Designing a minibinder against a Kordia glycoside hydrolase family 13 protein

The target is the glycoside hydrolase family 13 N-terminal domain-containing protein from Kordia.

Target sequence: MKQLKIIVATLVLFSIASCVQETHEKSITFKVDMNAIDNAQNVGMKGNFTNPSWQKMIPLTDENNDGIYEVTIRRKTASNAIQFKFVNQNEHYELRDQPNRSLKLEYKPQTITYETIFDVKEATITTK

Starting minibinder: MEKIKFTVENEKGKLKIVVKRDEEKGIWKVTIYDEDGEYIVMNLSTKKSQLIEEVKKKVKIILQ

Folding the sequences together gives this model.
Amino acid sequence: MKQLKIIVATLVLFSIASCVQETHEKSITFKVDMNAIDNAQNVGMKGNFTNPSWQKMIPLTDENNDGIYEVTIRRKTASNAIQFKFVNQNEHYELRDQPNRSLKLEYKPQTITYETIFDVKEATITTK
Amino acid sequence: MEKIKFTVENEKGKLKIVVKRDEEKGIWKVTIYDEDGEYIVMNLSTKKSQLIEEVKKKVKIILQ
């Protein structure tokens, strides 16, 4: 009976490890149009998907100087949504007194592009 | 192919940075990895002489 107890315990450990690997890769490109903003500097985003939540600013850049700032975030997650806002000048949040932006995530690998205008809640979301 | 790697660490975390030249687009691709292997990508057109200082500024913002 001693060998049976060892075999059962080993099988349970393998089963538990298998159950915790249901994350999916997300590649999310964020694009925010800052052309209506007089002084776009230190453009970034904050959201509930960082650790600590809402504390970490992720910078966006405008390498072609067209006023559209972007960043791509690659992560593995089982989350069904993220909440976020864009910021100007390190900490001036958009959409004052309005709800946070929300992006729904599906339970599969996704490549997503989220395009919007600073202070405009509507966005164009493209999923491949 | 030009490639620069370095690490930045403080009490808030440790990030590994890889900077590559994208010759076709004439830009710098900056990839910033955390300790779990998740990462962000940003592109810069900064002059090479100012590139590392600009990258360090972005990284320090993430780590604050």
């Amino acid at each position: 009976m001693k060998q049976l107890k060892i075999i059962v315990a080993t099988l349970v450990l393998f089963s538990i490890a298998s159950c915790v690997q249901e994350t999916h890769e997300k590649s999310i490109t964020f694009k925010v149009d800052m052309n209506a903003i007089d002084n776009a500097q230190n453009v970034g985003m904050k959201g509930n998907f960082t650790n600590p939540s809402w504390q970490k600013m992720i910078p966006l850049t405008d390498e072609n100087n067209d006023g559209i700032y972007e960043v791509t975030i690659r992560r593995k997650t089982a989350s069904n949504a993220i909440q976020f806002k864009f910021v100007n000048q390190n900490e001036h949040y958009e959409l004052r007194d309005q709800p946070n932006r929300s992006l729904k995530l599906e339970y599969k690998p996704q490549t997503i592009t989220y395009e919007t205008i600073f202070d405009v809640k509507e966005a164009t979301i493209t999923t491949k | 192919m030009e490639k620069i790697k370095f690490t930045v660490e403080n009490e808030k975390g440790k990030l590994k940075i890889v900077v590559k030249r994208d010759e076709e687009k004439g830009i710098w691709k900056v990839t910033i990895y955390d300790e779990d292997g998740e990462y962000i990508v940003m592109n810069l057109s900064t002059k090479k002489s100012q590139l590392i200082e600009e990258v360090k500024k972005k990284v320090k913002i993430i780590l604050q």

Every structure and binding outcome described here comes from computational prediction, not from measurement.

The first variant carries I40W, and the predicted effect is that binding gets much weaker. I40, in the binder's fourth strand, rests against target I58 and I73, and with tryptophan no reliable complex is predicted. The large ring probably does not fit this hydrophobic patch. The starting sequence remains the working design.

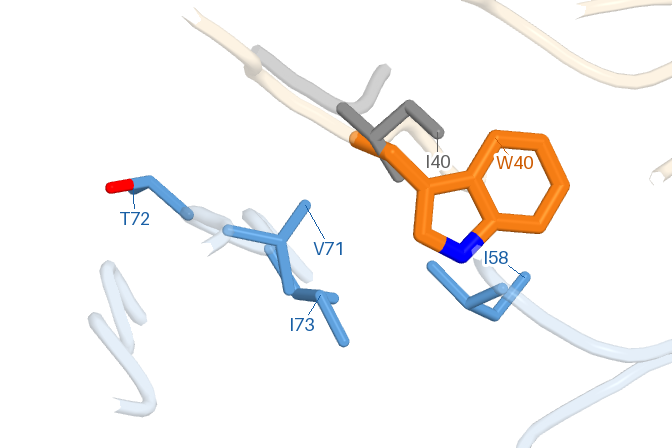
I40W with target I58, V71, T72 and I73, showing the old side chain in gray, the new one in orange and target residues in blue. These views use one predicted model apiece and draw its polar contacts as dashes; only those that persist from model to model count as bonds in the text.

In terms of predicted binding, M42D is a large step backward. Binder M42, on the same strand, lies against target P59 and T61, whereas the aspartate variant finds no convincing placement. A short, charged side chain presumably cannot supply methionine's nonpolar contact.

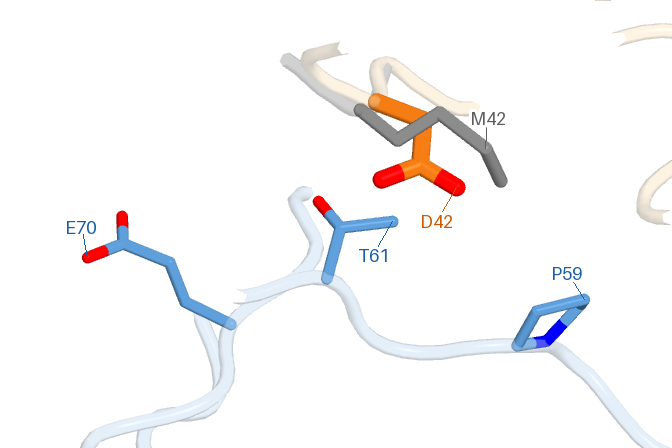
M42D overlaid on the working design's pose, with target P59, T61 and E70.

Together, E38D, N43M and I61L seem to diminish predicted affinity sharply. Binder E38 meets target R75 and the K76 backbone, binder N43 meets target T61 and E63, and I61 in the binder's helix touches target M57 and P59. The variant's position is uncertain, and no single replacement can be blamed.

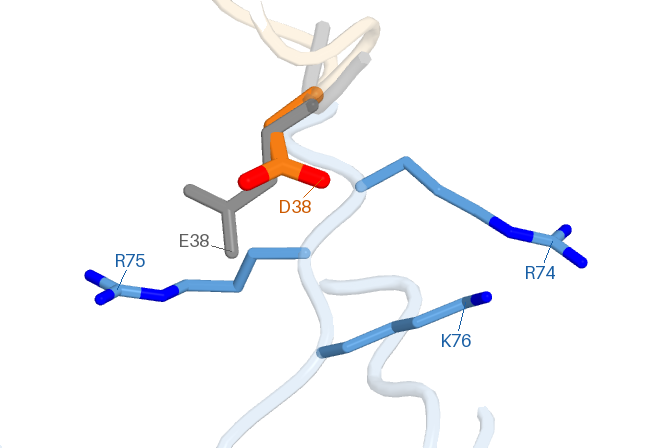
E38D overlaid on the working design's pose, with target R74, R75 and K76.

The binder bearing V41D is predicted to fall far short of the working design. Binder V41 pairs its backbone with target T72, joining the fourth strand to a target strand. Aspartate tends to be a poor strand former, which may explain why no dependable complex emerges.

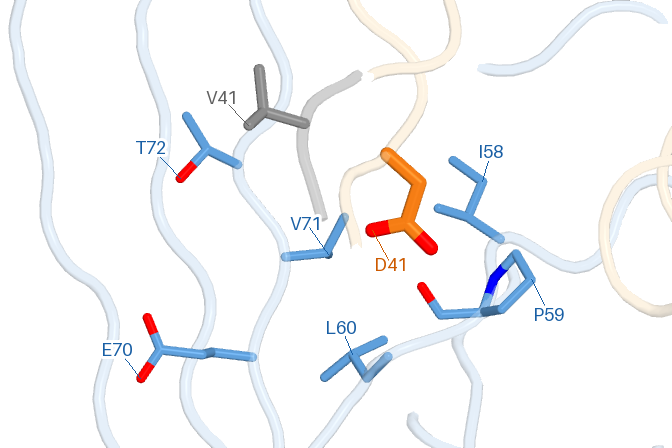
V41D overlaid on the working design's pose, with target residues including E70, V71 and T72.

In the M42E variant, modelled recognition of the target is much poorer. Packing against target P59 and T61 gives way to an unresolved binding mode. Glutamate is closer to methionine in length than aspartate is, so charge is the likelier problem for both.

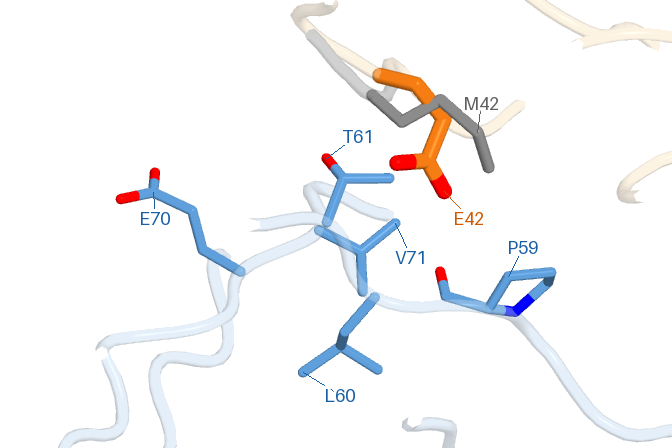
M42E overlaid on the working design's pose, with target residues including P59, T61 and E70.

The likely effect of I61E is that predicted binding gets much weaker. The binder's helix residue I61 leans on target M57 and P59, while the glutamate makes no lasting contact and the binder sits differently. In this sequence, the nonpolar contact may help hold the helix in place.

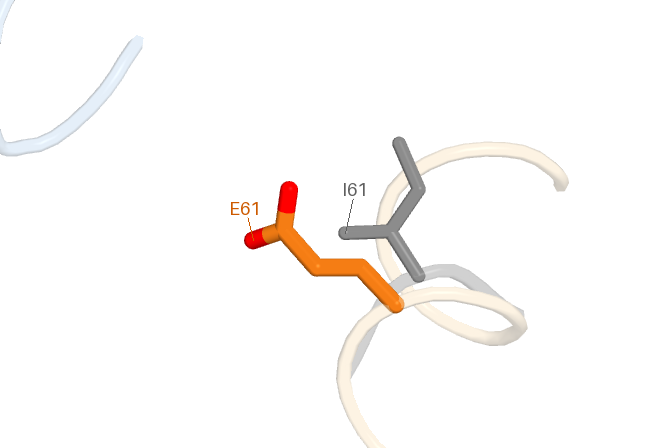
I61E, with the earlier binder overlaid on the variant's pose and no target residue near enough to draw.

For predicted binding, Y39V is a major setback. Binder Y39, in the fourth strand, lies along target R74 and shares a backbone hydrogen bond with it. The variant cannot be placed reliably, perhaps because valine gives up side-chain contact and offers nothing polar in return.

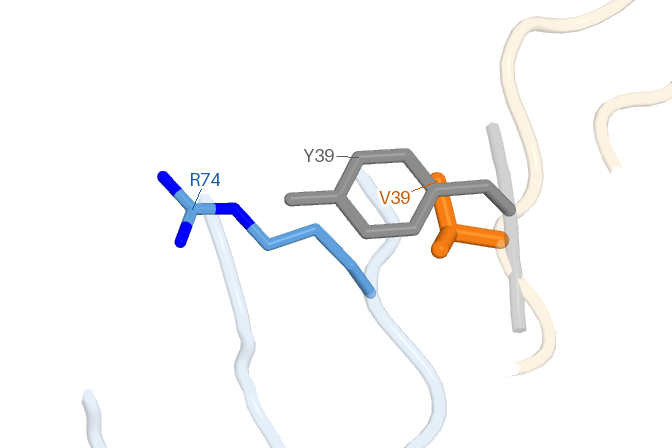
Y39V overlaid on the working design's pose, with target R74.

Y39M seems to reduce computed affinity greatly. Methionine is longer than valine, yet the contact with target R74 again gives way to an uncertain complex. A nonpolar side chain may be a poor partner for this basic part of the target.

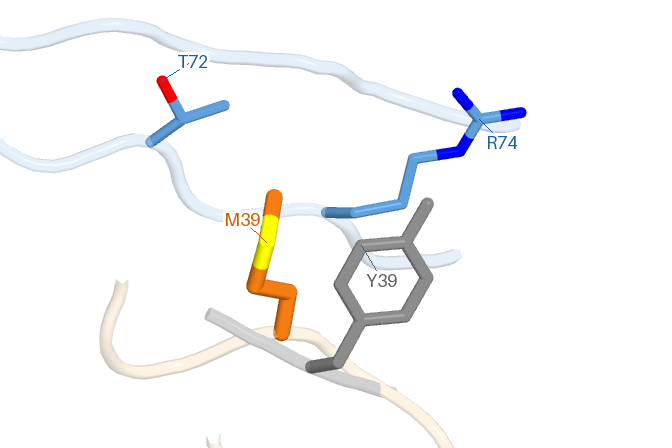
Y39M overlaid on the working design's pose, with target T72 and R74.

The binder bearing L44N is expected to underperform the working design by a wide margin. Binder L44 ends the fourth strand against target T61, and with asparagine no clear binding mode appears. Leucine's hydrophobic bulk may support the contact, the binder's own fold, or both.

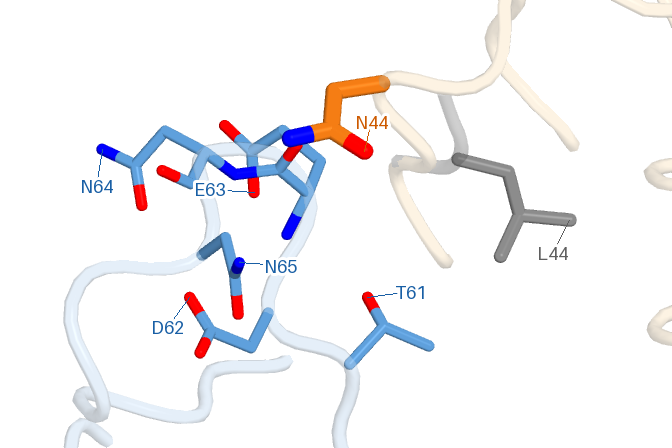
L44N overlaid on the working design's pose, with target residues T61 through N65.

With N43K, predicted recognition is far poorer. Binder N43 touches target E63 and hydrogen bonds through its backbone to target T61. Lysine might seem a good match for the glutamate, but the variant has no trustworthy placement, and the contacts do not explain why.

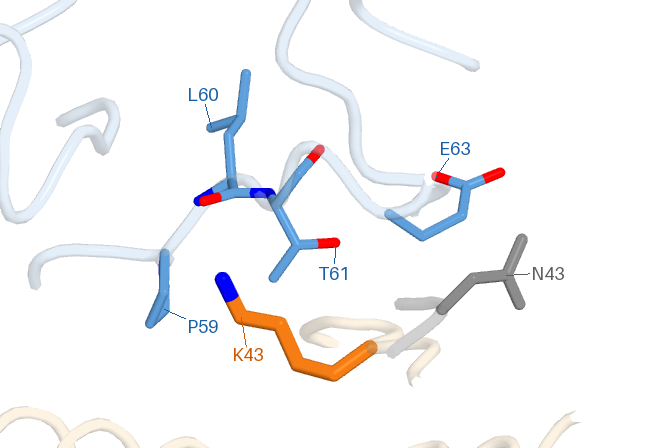
N43K overlaid on the working design's pose, with target P59, L60, T61 and E63.

The expected effect of M42L is that binding gets stronger. Leucine keeps the contacts with target P59 and T61 and adds target V71. Binder I40 also reaches that valine, while binder I61 loses target P59. A branched, uncharged side chain appears to suit this largely nonpolar spot, where both acids fare badly. M42L enters the working design.

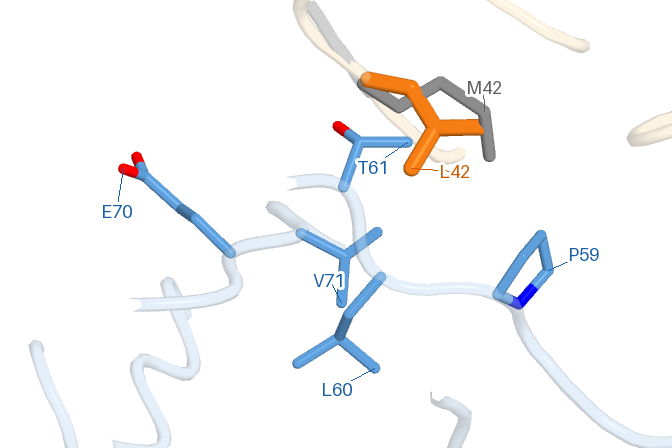
M42L with target P59, L60, T61, E70 and V71.

In terms of predicted binding, the combination of E35V, E38D and Y39D improves on the working design. Binder D38 keeps the glutamate's contacts, adds packing against target I73 and R74, and forms a salt bridge with target R75. Binder D39 loses a hydrogen bond to target R74 but keeps the packing and backbone pairing, and gains a salt bridge with target K76. Binder V35 only grazes that lysine, where E35 has no regular contact.

Elsewhere, binder D34 pairs with target K56, binder V41 meets target R74, and binder K29 brings its like charge near that arginine. Binder I40 loses target V71 and I73. Matching acids to the target's basic stretch plausibly drives the gain, though no replacement is tested alone. All three are carried forward.

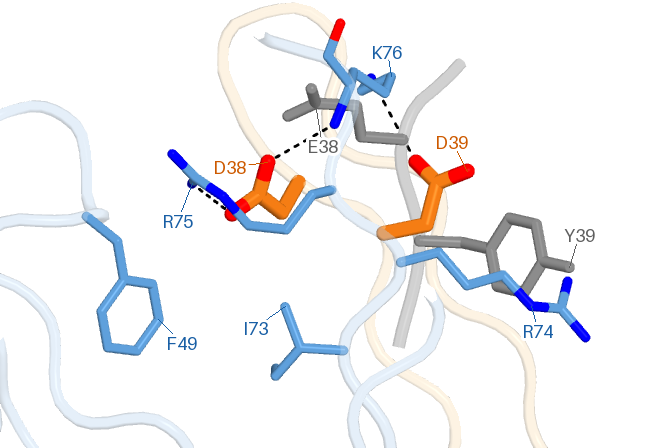
E38D and Y39D with target F49, I73, R74, R75 and K76.

K58G seems to diminish modelled affinity severely. K58, in the binder's helix, rests on target P59, and the glycine variant yields no credible complex. Glycine removes that side chain and may also destabilize the helix.

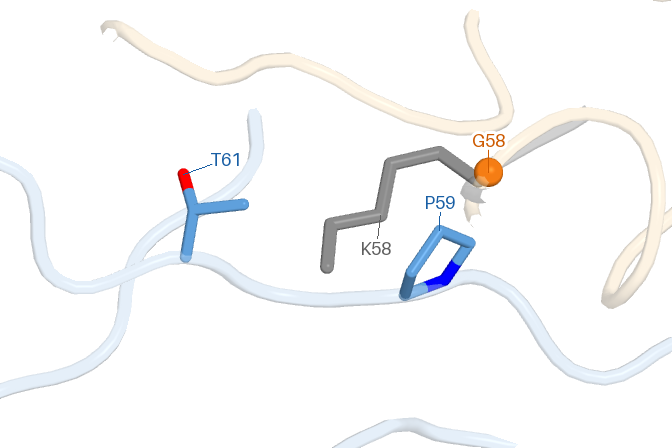
K58G overlaid on the working design's pose, with target P59 and T61.

The binder bearing T31D is predicted to perform far worse than the working design. T31, in the binder's third strand, only brushes target R74, yet with aspartate the binding mode is unresolved. So slight a contact explains little, and the cost may lie in the binder's own sheet.

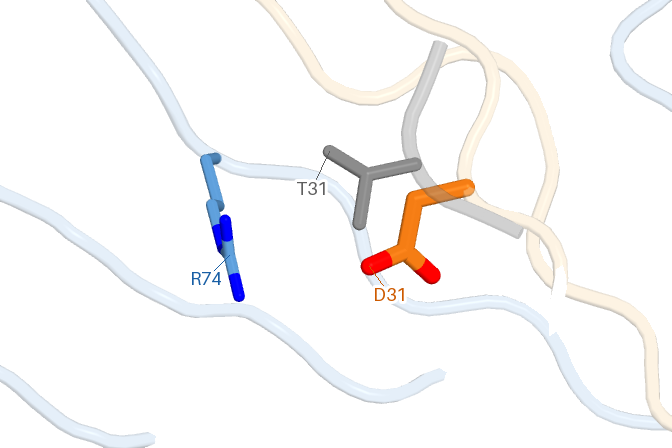
T31D overlaid on the working design's pose, with target R74.

In the variant with K29Q, G37V and I40H, computed recognition is much poorer. It removes the like charge near target R74, but also alters a loop glycine whose backbone bonds to target K76 and an isoleucine that touches target I58. No reliable complex remains. A strained loop or lost hydrophobic packing could be responsible, but the effects cannot be separated.

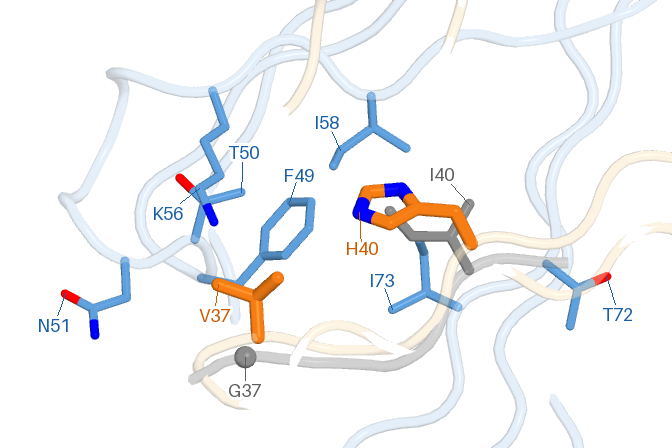
I40H and G37V overlaid on the working design's pose, with target residues including F49, I58 and I73.

S45K is predicted to make binding neither stronger nor weaker. The binder's loop residue S45 touches target E63 and hydrogen bonds to its backbone. Lysine keeps the contact without the bond, which suggests that the bond is dispensable. The working design retains serine.

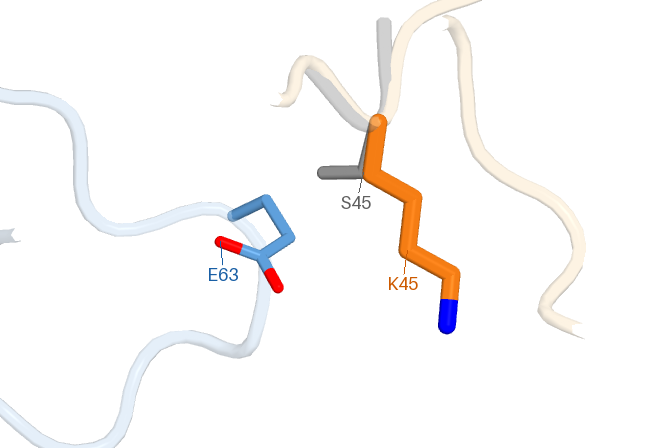
S45K with target E63.

L44N, now made in the updated working design, is again a large step backward in predicted binding. Leucine's contact with target T61 gives way to an uncertain placement, so the replacements adopted since do not appear to compensate.

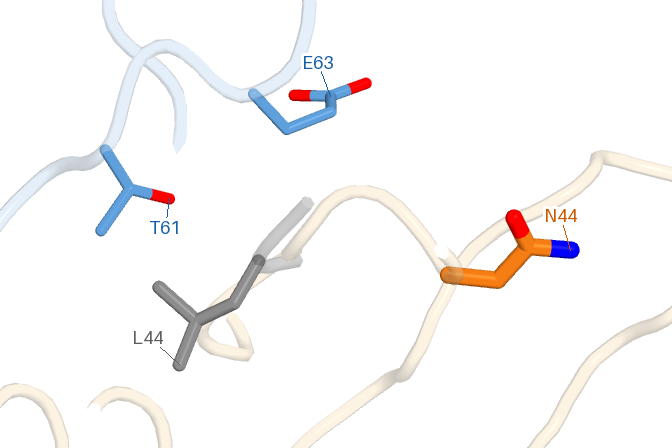
L44N overlaid on the working design's pose, with target T61 and E63.

E9K seems to enhance predicted affinity. Neither residue at this position in the binder's first strand contacts the target consistently, so the effect is presumably indirect. Binder D36 now settles against target T50 and N51 and bonds to the N51 backbone. Binder D34 loses its salt bridge with target K56, and binder D38 its packing with target R74. The contacts do not reveal how E9K causes these shifts. It joins the working design.

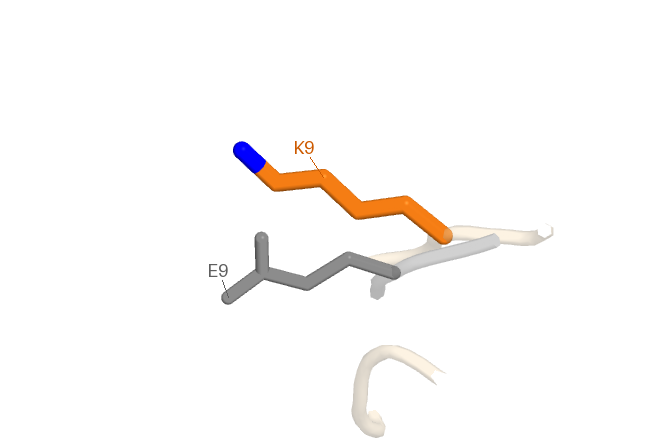
E9K, with no target residue near enough to draw.

The binder bearing I17V, I40V and I61E is predicted to perform like the working design. Position 17, in the binder's second strand, stays off the interface. Binder V40 keeps target I58 but loses I73, binder E61 still touches target M57, and binder D36 gains packing against target K56. The contrast with I61E alone suggests that its cost depends on the surrounding sequence. These replacements are not kept.

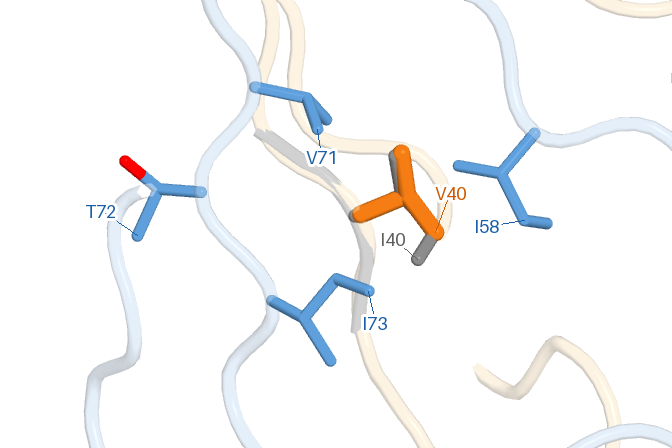
I40V with target I58, V71, T72 and I73.

The best design overall carries E9K, E35V, E38D, Y39D and M42L. It is predicted to bind far better than the starting design, and its interface is modelled with confidence.

Final sequence: MEKIKFTVKNEKGKLKIVVKRDEEKGIWKVTIYDVDGDDIVLNLSTKKSQLIEEVKKKVKIILQ

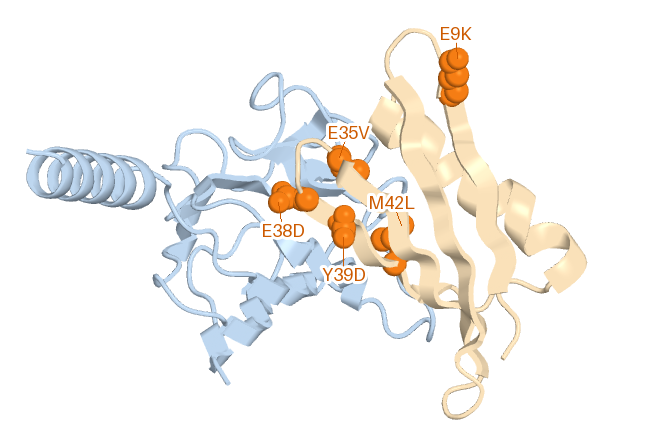
The whole final complex, with the target in pale blue, the binder in pale orange and side chains that differ from the start as orange spheres.

The predictions favor a binder whose fourth strand pairs with target T72 and R74 through the backbones of positions 41 and 39. Along that strand they favor medium-sized hydrophobic side chains: I40 against target I58 and I73, V41 against target R74, L42 against target P59 and V71, and L44 against target T61. Acidic residues complement the neighboring basic surface, with binder D36, D38 and D39 forming salt bridges to target K56, R75 and K76, respectively. From the helix, binder K58, I61 and I62 cover target M57 through P59. Away from the interface, lysine is preferred to glutamate at binder position 9.

The predictions disfavor acids at binder positions 31, 41 and 42, tryptophan at 40, valine or methionine at 39, lysine at 43, asparagine at 44 and glycine at 58. Position 45 tolerates lysine, while glutamate at 61 is a risk that depends on the rest of the design.